The target is a protein from a Pelagibacterales bacterium, annotated as containing a CO dehydrogenase flavoprotein C-terminal domain; the sequence may be just one domain of it. The site combines exposed strand backbone with aliphatic and aromatic side chains on strands and loops.

Target sequence: MFETSLKSGEIIEAIEFEIPQKSNYQKLPNPASRYAVVGVYVAKYKRGVNVAVTGAKSCVYNAKDLAGALSKNFSSSAINNVKITSSGMNSDIHASANYRANMVKTFAQKAVDAC

Starting design, a 72-residue minibinder: GIRILSASLGRQMDGDEPEYIVLLIVVSDIESEEEYHREAERLEEQIREILHNSPLGIPKRSITFIILNLNN

A model of the two together, with the target as the first chain:
């Protein structure tokens, strides 16, 4: 992991990327937008697992309970019993908050299986 | 200001979708949702330009950004 700070108006001259051991992004696309209704990015590193969720909330967030479970056992079965609350999730014409919560878990499992 | 804590690059080639790159950028020091969206947009624009202008010539449309605020 590297860190840098940017202030308003600063530009990036270069950026370095870490390549995970395994990664996959699964999404329920929104045909009217480049943003997914729900998208889940799973990335496994030597140090642990990130599970980043887009579309389910107003901002991308780290699904920490999913990441923790997958860090212990990197398999879709490891998250079968992880509970995903709909609290704070978007609800609109594309999908309800409850539907989005269900899709976060489903798409996390899909992403793990496709790794 | 925004702080970049980590950056990682994944390559996505699944299914019938066009091949693309997924970039996970972990950031901090964002205080509101409005600031998040503004700063994420700015970061995406800058990184698309860097990668497009690099010797690899990565097409701007081939990049999916996931900008994760560490505090979310």
């Amino acid at each position: 992991m590297f860190e840098t700070s940017l202030k308003s108006g600063e530009i990036i001259e270069a950026i370095e990327f870490e390549i995970p051991q395994k990664s996959n992004y699964q999404k329920l696309p929104n045909p009217a937008s480049r943003y997914a209704v729900v998208g889940v990015y799973v990335a496994k590193y030597k140090r642990g697992v990130n599970v980043a969720v887009t579309g389910a909330k107003s901002c991308v967030y780290n699904a920490k309970d999913l990441a923790g479970a997958l860090s212990k056992n990197f398999s879709s079965s490891a998250i079968n019993n992880v509970k995903i609350t709909s609290s704070g999730m978007n609800s609109d014409i594309h999908a309800s908050a409850n539907y989005r919560a269900n899709m976060v878990k489903t798409f996390a499992q899909k992403a793990v299986d496709a790794c | 200001g925004i702080r970049i804590l980590s950056a990682s690059l994944g390559r996505q080639m699944d299914g019938d979708e066009p091949e693309y790159i997924v970039l996970l950028i972990v950031v901090s020091d964002i205080e509101s949702e409005e600031e998040y969206h503004r700063e994420a947009e700015r970061l995406e624009e800058q990184i698309r330009e860097i990668l497009h202008n690099s010797p690899l010539g990565i097409p701007k449309r081939s990049i999916t950004f996931i900008i994760l605020n560490l505090n979310n």

All structures and binding outcomes here come from computation, and none is measured experimentally. Initially, the binder's first strand makes backbone hydrogen bonds to target Thr4, Leu6 and Glu18. Its other two strands cover target Tyr25 and Tyr41, and its helix meets target Ile12 and Ile15. Each mutant is compared with the incumbent, the best design so far.

## Mutant V26I

On this prediction, V26I would make binding stronger. In the binder's second strand, Val26 has no consistent target contact, whereas isoleucine just reaches target Asn50. The added carbon may improve packing, though so faint a contact explains little. The mutant becomes the incumbent.

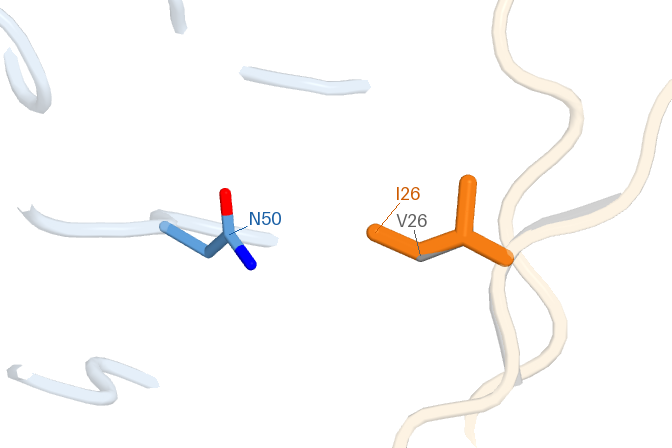
V26I beside target Asn50, with the old side chain gray, the new one orange and the target's residues blue. Throughout, dashed lines are the polar contacts of just the one model drawn; the text goes by what most predictions agree on, which may be fewer bonds.

## Mutant E34R

The E34R variant is predicted to be detrimental. Neither residue at this helix position holds a target contact. Elsewhere, binder Ala7 gains target Phe2 while binder Leu43 loses target Ile12, so the charge reversal may act indirectly. Glu34 stays.

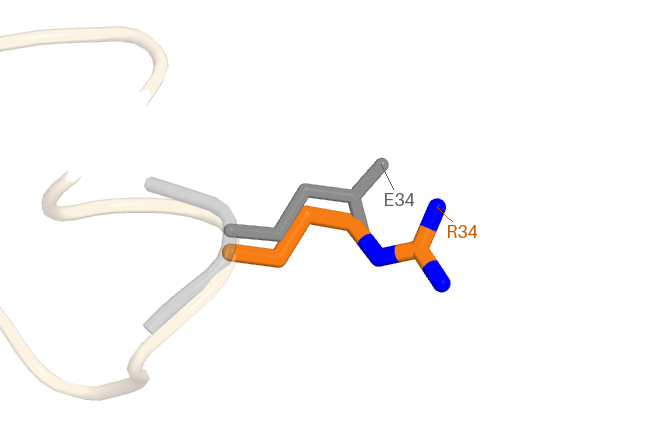
E34R, with no target residue close enough to draw.

## Mutant P18E

P18E may render the binder more potent than the incumbent, according to the model. Neither residue engages the target, so contacts offer no explanation. Replacing proline restores a backbone NH and might suit the second strand better. The substitution is carried forward with V26I.

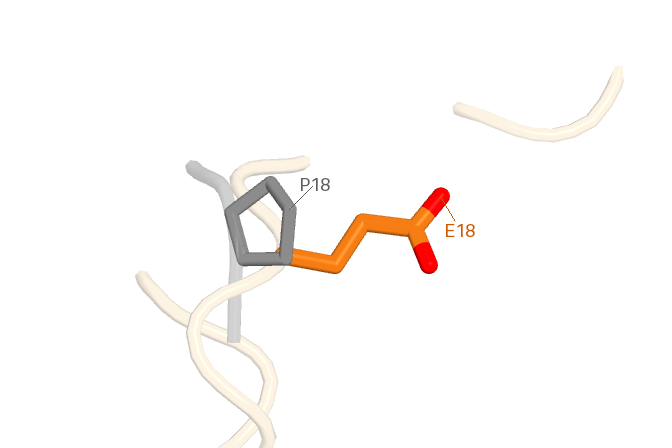
P18E, shown without target residues because none lies near enough.

## Mutant R61K

The computed effect of R61K is neutral for binding. The substitution preserves positive charge in a binder loop that has no lasting target contact at this position with either residue. The incumbent stands.

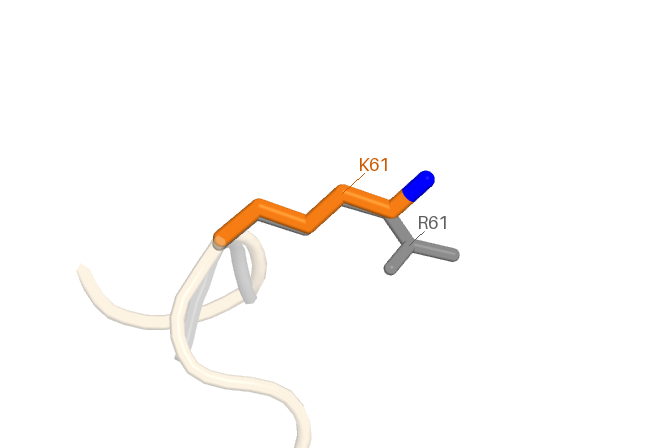
R61K, with no target residue in drawing range.

## Mutant V22T

Modeling suggests that the binder retains its affinity upon V22T. Threonine has much the same shape as valine and lies against the same rings, target Tyr25 and Tyr41, while binder Tyr20 picks up target Tyr25. This second-strand position apparently tolerates a hydroxyl, but Val22 stays.

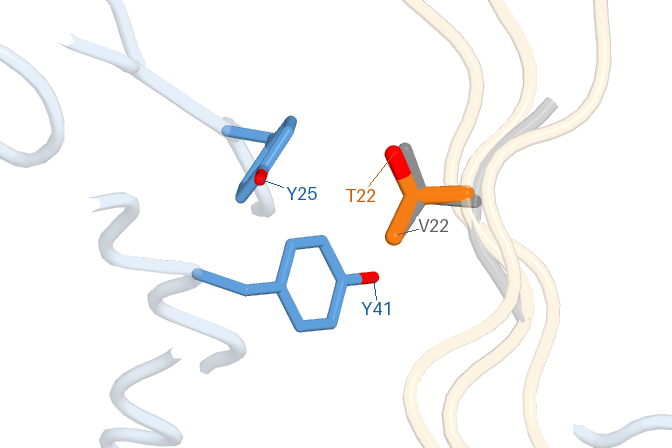
V22T beside target Tyr25 and Tyr41.

## Mutant S6R

S6R would weaken binding, by this prediction. Ser6, in the first strand, has no persistent contact in the incumbent, and arginine forms a salt bridge with target Glu18. An exposed ion pair may not repay the cost of desolvating and ordering a long side chain. The substitution is dropped.

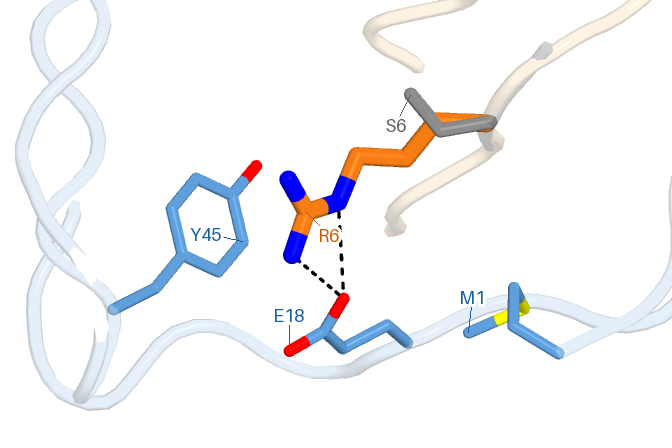
S6R with target Met1, Glu18 and Tyr45.

## Mutant I26H

The computed verdict on I26H is strongly detrimental. Histidine grazes target Asn50 as isoleucine does, but binder Leu24 loses its contact with that residue, and binder Asn72 loses its backbone hydrogen bond to target Asn62. A polar ring may fit this strand less well than β-branched valine or isoleucine. Ile26 stays.

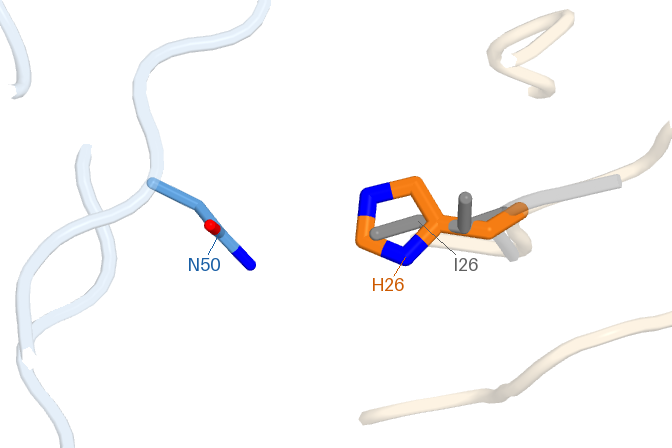
I26H next to target Asn50.

## Mutant I2H

I2H is predicted to leave the binder far less potent. Ile2, in the first strand, shows no stable contact in the incumbent, and histidine only brushes target Lys7 and Ser8. The distant backbone bond from binder Asn72 to target Asn62 again disappears, suggesting that isoleucine helps support the fold or its placement. The mutant is set aside.

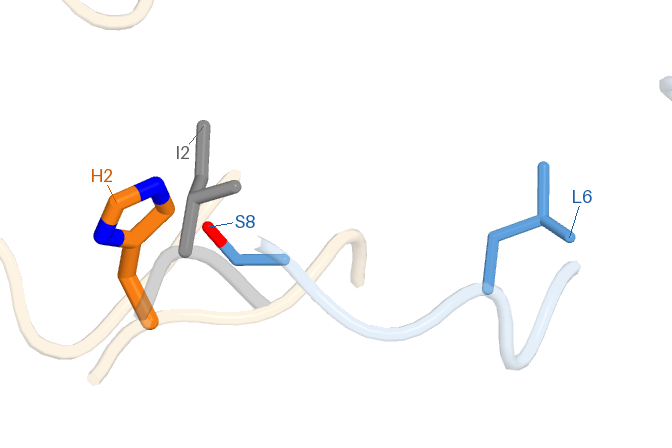
I2H with target Leu6 and Ser8.

## Mutant R3Q

For R3Q, the predicted effect on binding is neutral. Glutamine rests against target Ser5, where the incumbent's arginine has no regular partner. Neither that contact nor the lost charge seems to matter much on this part of the first strand. Arg3 stays.

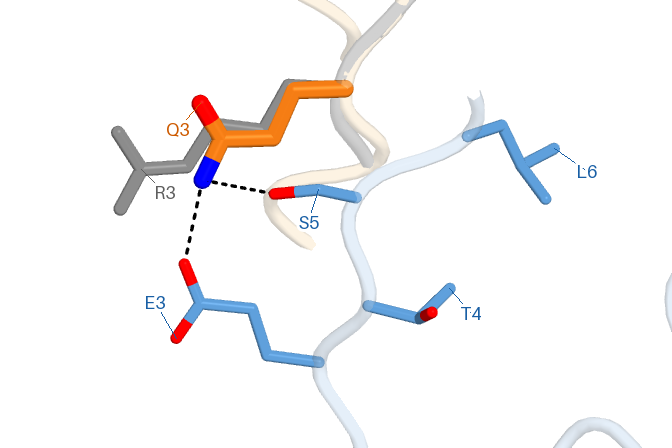
R3Q alongside target Glu3, Thr4, Ser5 and Leu6.

## Mutant T64I

In the model, affinity holds steady upon T64I. Both β-branched residues lie against target Tyr25 from the third strand, and the more hydrophobic one brings no evident advantage. The incumbent keeps Thr64.

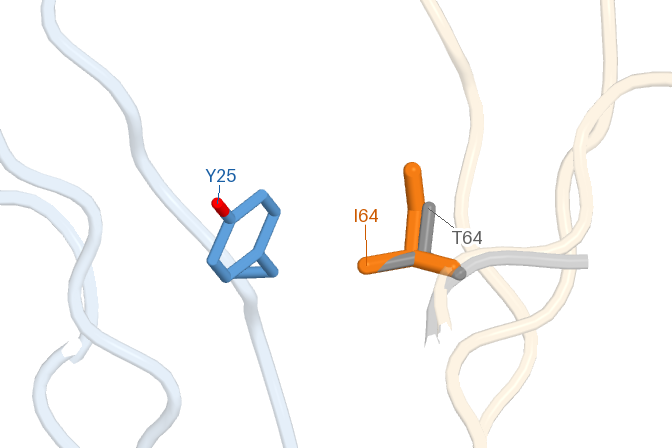
T64I beside target Tyr25.

## Mutant L5K

On this prediction, L5K would make binding about the same. Leu5, in the first strand, lacks a consistent contact, while lysine lies along target Glu3 and forms a salt bridge with it. Competition from water may cancel the benefit. The substitution is not adopted.

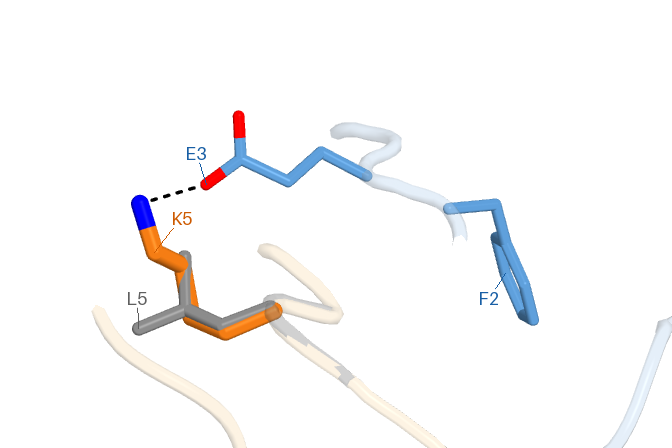
L5K with target Phe2 and Glu3.

## Mutant L24Q

The L24Q variant is judged highly detrimental in the calculation. From the second strand, Leu24 presses against target Tyr41 and Asn50. Glutamine keeps the tyrosine contact and hydrogen-bonds to the asparagine, but binder Ser8 loses its packing with target Glu18, and binder Gln12 with target Asn24. The new bond probably cannot compensate for putting an amide where leucine provides nonpolar packing. Leu24 stays.

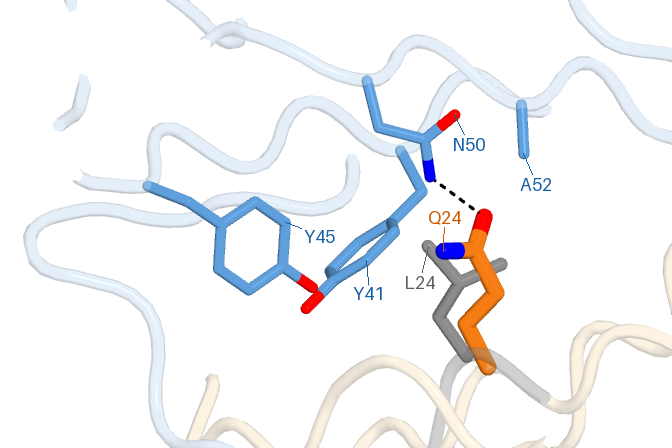
L24Q among target Tyr41, Tyr45, Asn50 and Ala52.

## Mutant I25T

Relative to the incumbent, I25T is expected to make the binder much more potent. Neither residue holds a target contact, but their second-strand neighbors change partners. Binder Ile21 takes over target Tyr25 and Tyr41 from binder Val22, and binder Leu23 leaves target Phe17. Binder Arg3 also gains target Thr4.

This pattern suggests that the strand slips by one residue, perhaps because threonine accepts a more exposed position than isoleucine does. The mutant becomes the incumbent.

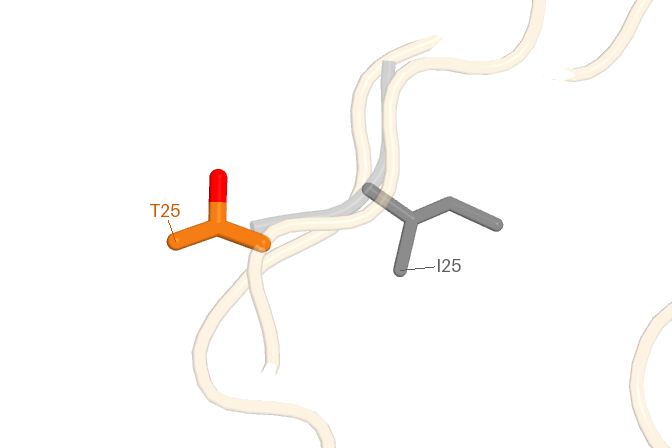
I25T, with no target residue near enough to show.

## Mutant R3M

The modeled effect of R3M is neutral. Arg3 now lies against target Thr4 and Ser5, and methionine keeps only the serine contact. Together with R3Q, this suggests that charged, polar and nonpolar side chains all serve here. Arg3 is retained.

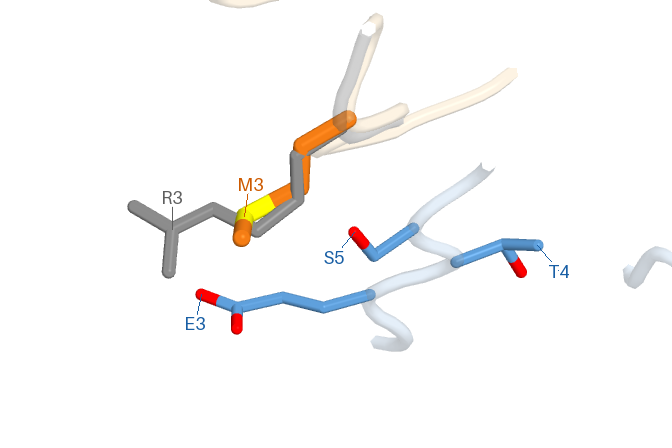
R3M alongside target Glu3, Thr4 and Ser5.

## Mutant G57R

Modeling indicates essentially unchanged affinity upon G57R. Neither residue engages the target from this binder loop, which appears to have room for a large, charged side chain. Gly57 stays.

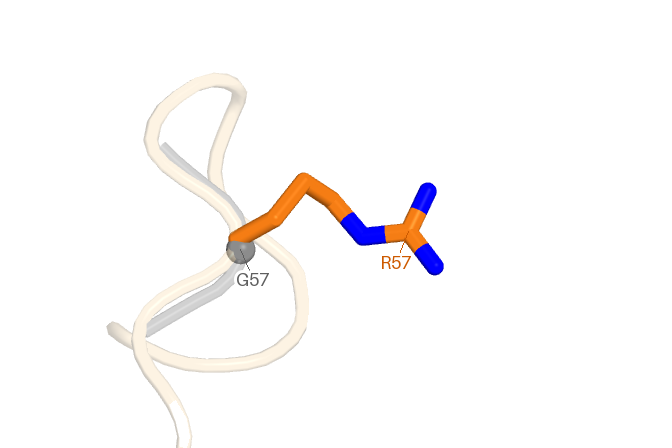
G57R, with no target residue close enough to appear.

## Mutant R42H

R42H would make little difference to predicted binding. From the helix, arginine skims target Ser8 and Gly9, whereas histidine skims target Glu10. One marginal contact seems as good as another, and the incumbent stands.

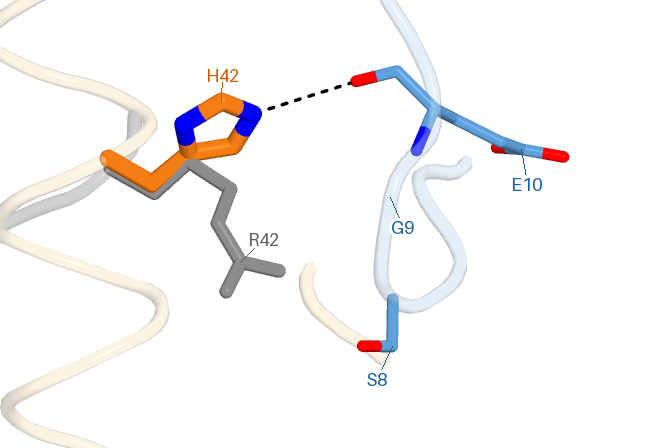
R42H near target Ser8, Gly9 and Glu10.

## The design and its target

The best design is V26I+P18E+I25T, predicted to bind far better than the start, with a confidently modeled interface.

Its sequence: GIRILSASLGRQMDGDEEEYIVLLTIVSDIESEEEYHREAERLEEQIREILHNSPLGIPKRSITFIILNLNN

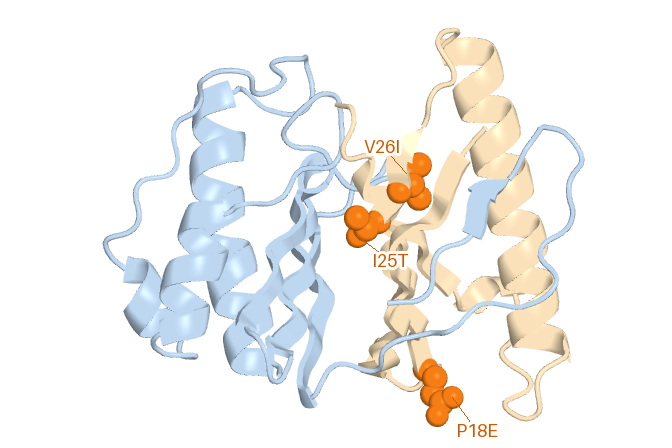
The whole final complex, with the target pale blue, the binder pale orange and the side chains that differ from the start as orange spheres.

The predictions favor a first strand in which binder Ile2, Ile4, Ala7 and Leu9 make backbone hydrogen bonds to target Leu6, Thr4 and Glu18. Polar side chains add bonds from binder Ser8 to target Tyr45, Gln12 to the backbone of target Tyr25, Glu39 to target Ser8, and Gln46 to the backbone of target Glu10 and Ile12.

The packing in the favored model is largely aliphatic. Binder Ile21, Leu23 and Ile66 cover target Tyr25 and Tyr41, helped by position 64, where threonine or isoleucine serves. Binder Leu9, Val22, Leu43, Ile47, Ile50 and Leu51 meet the patch of target Ile12, Ile15 and Phe17, while binder Leu68 lies against target Val60, Tyr61 and Asn62. Most of these roles are read from the structure and are not tested by substitution.

Away from direct contact, the predictions favor Glu18, Thr25 and Ile26 in the binder's second strand. They disfavor histidine at binder positions 2 and 26, glutamine at 24, and arginine at 6 and 34, although all these comparisons precede the apparent strand shift. New salt bridges to target Glu3 or Glu18 bring no predicted gain. The model rewards a well-seated sheet with nonpolar packing more than an added polar bond.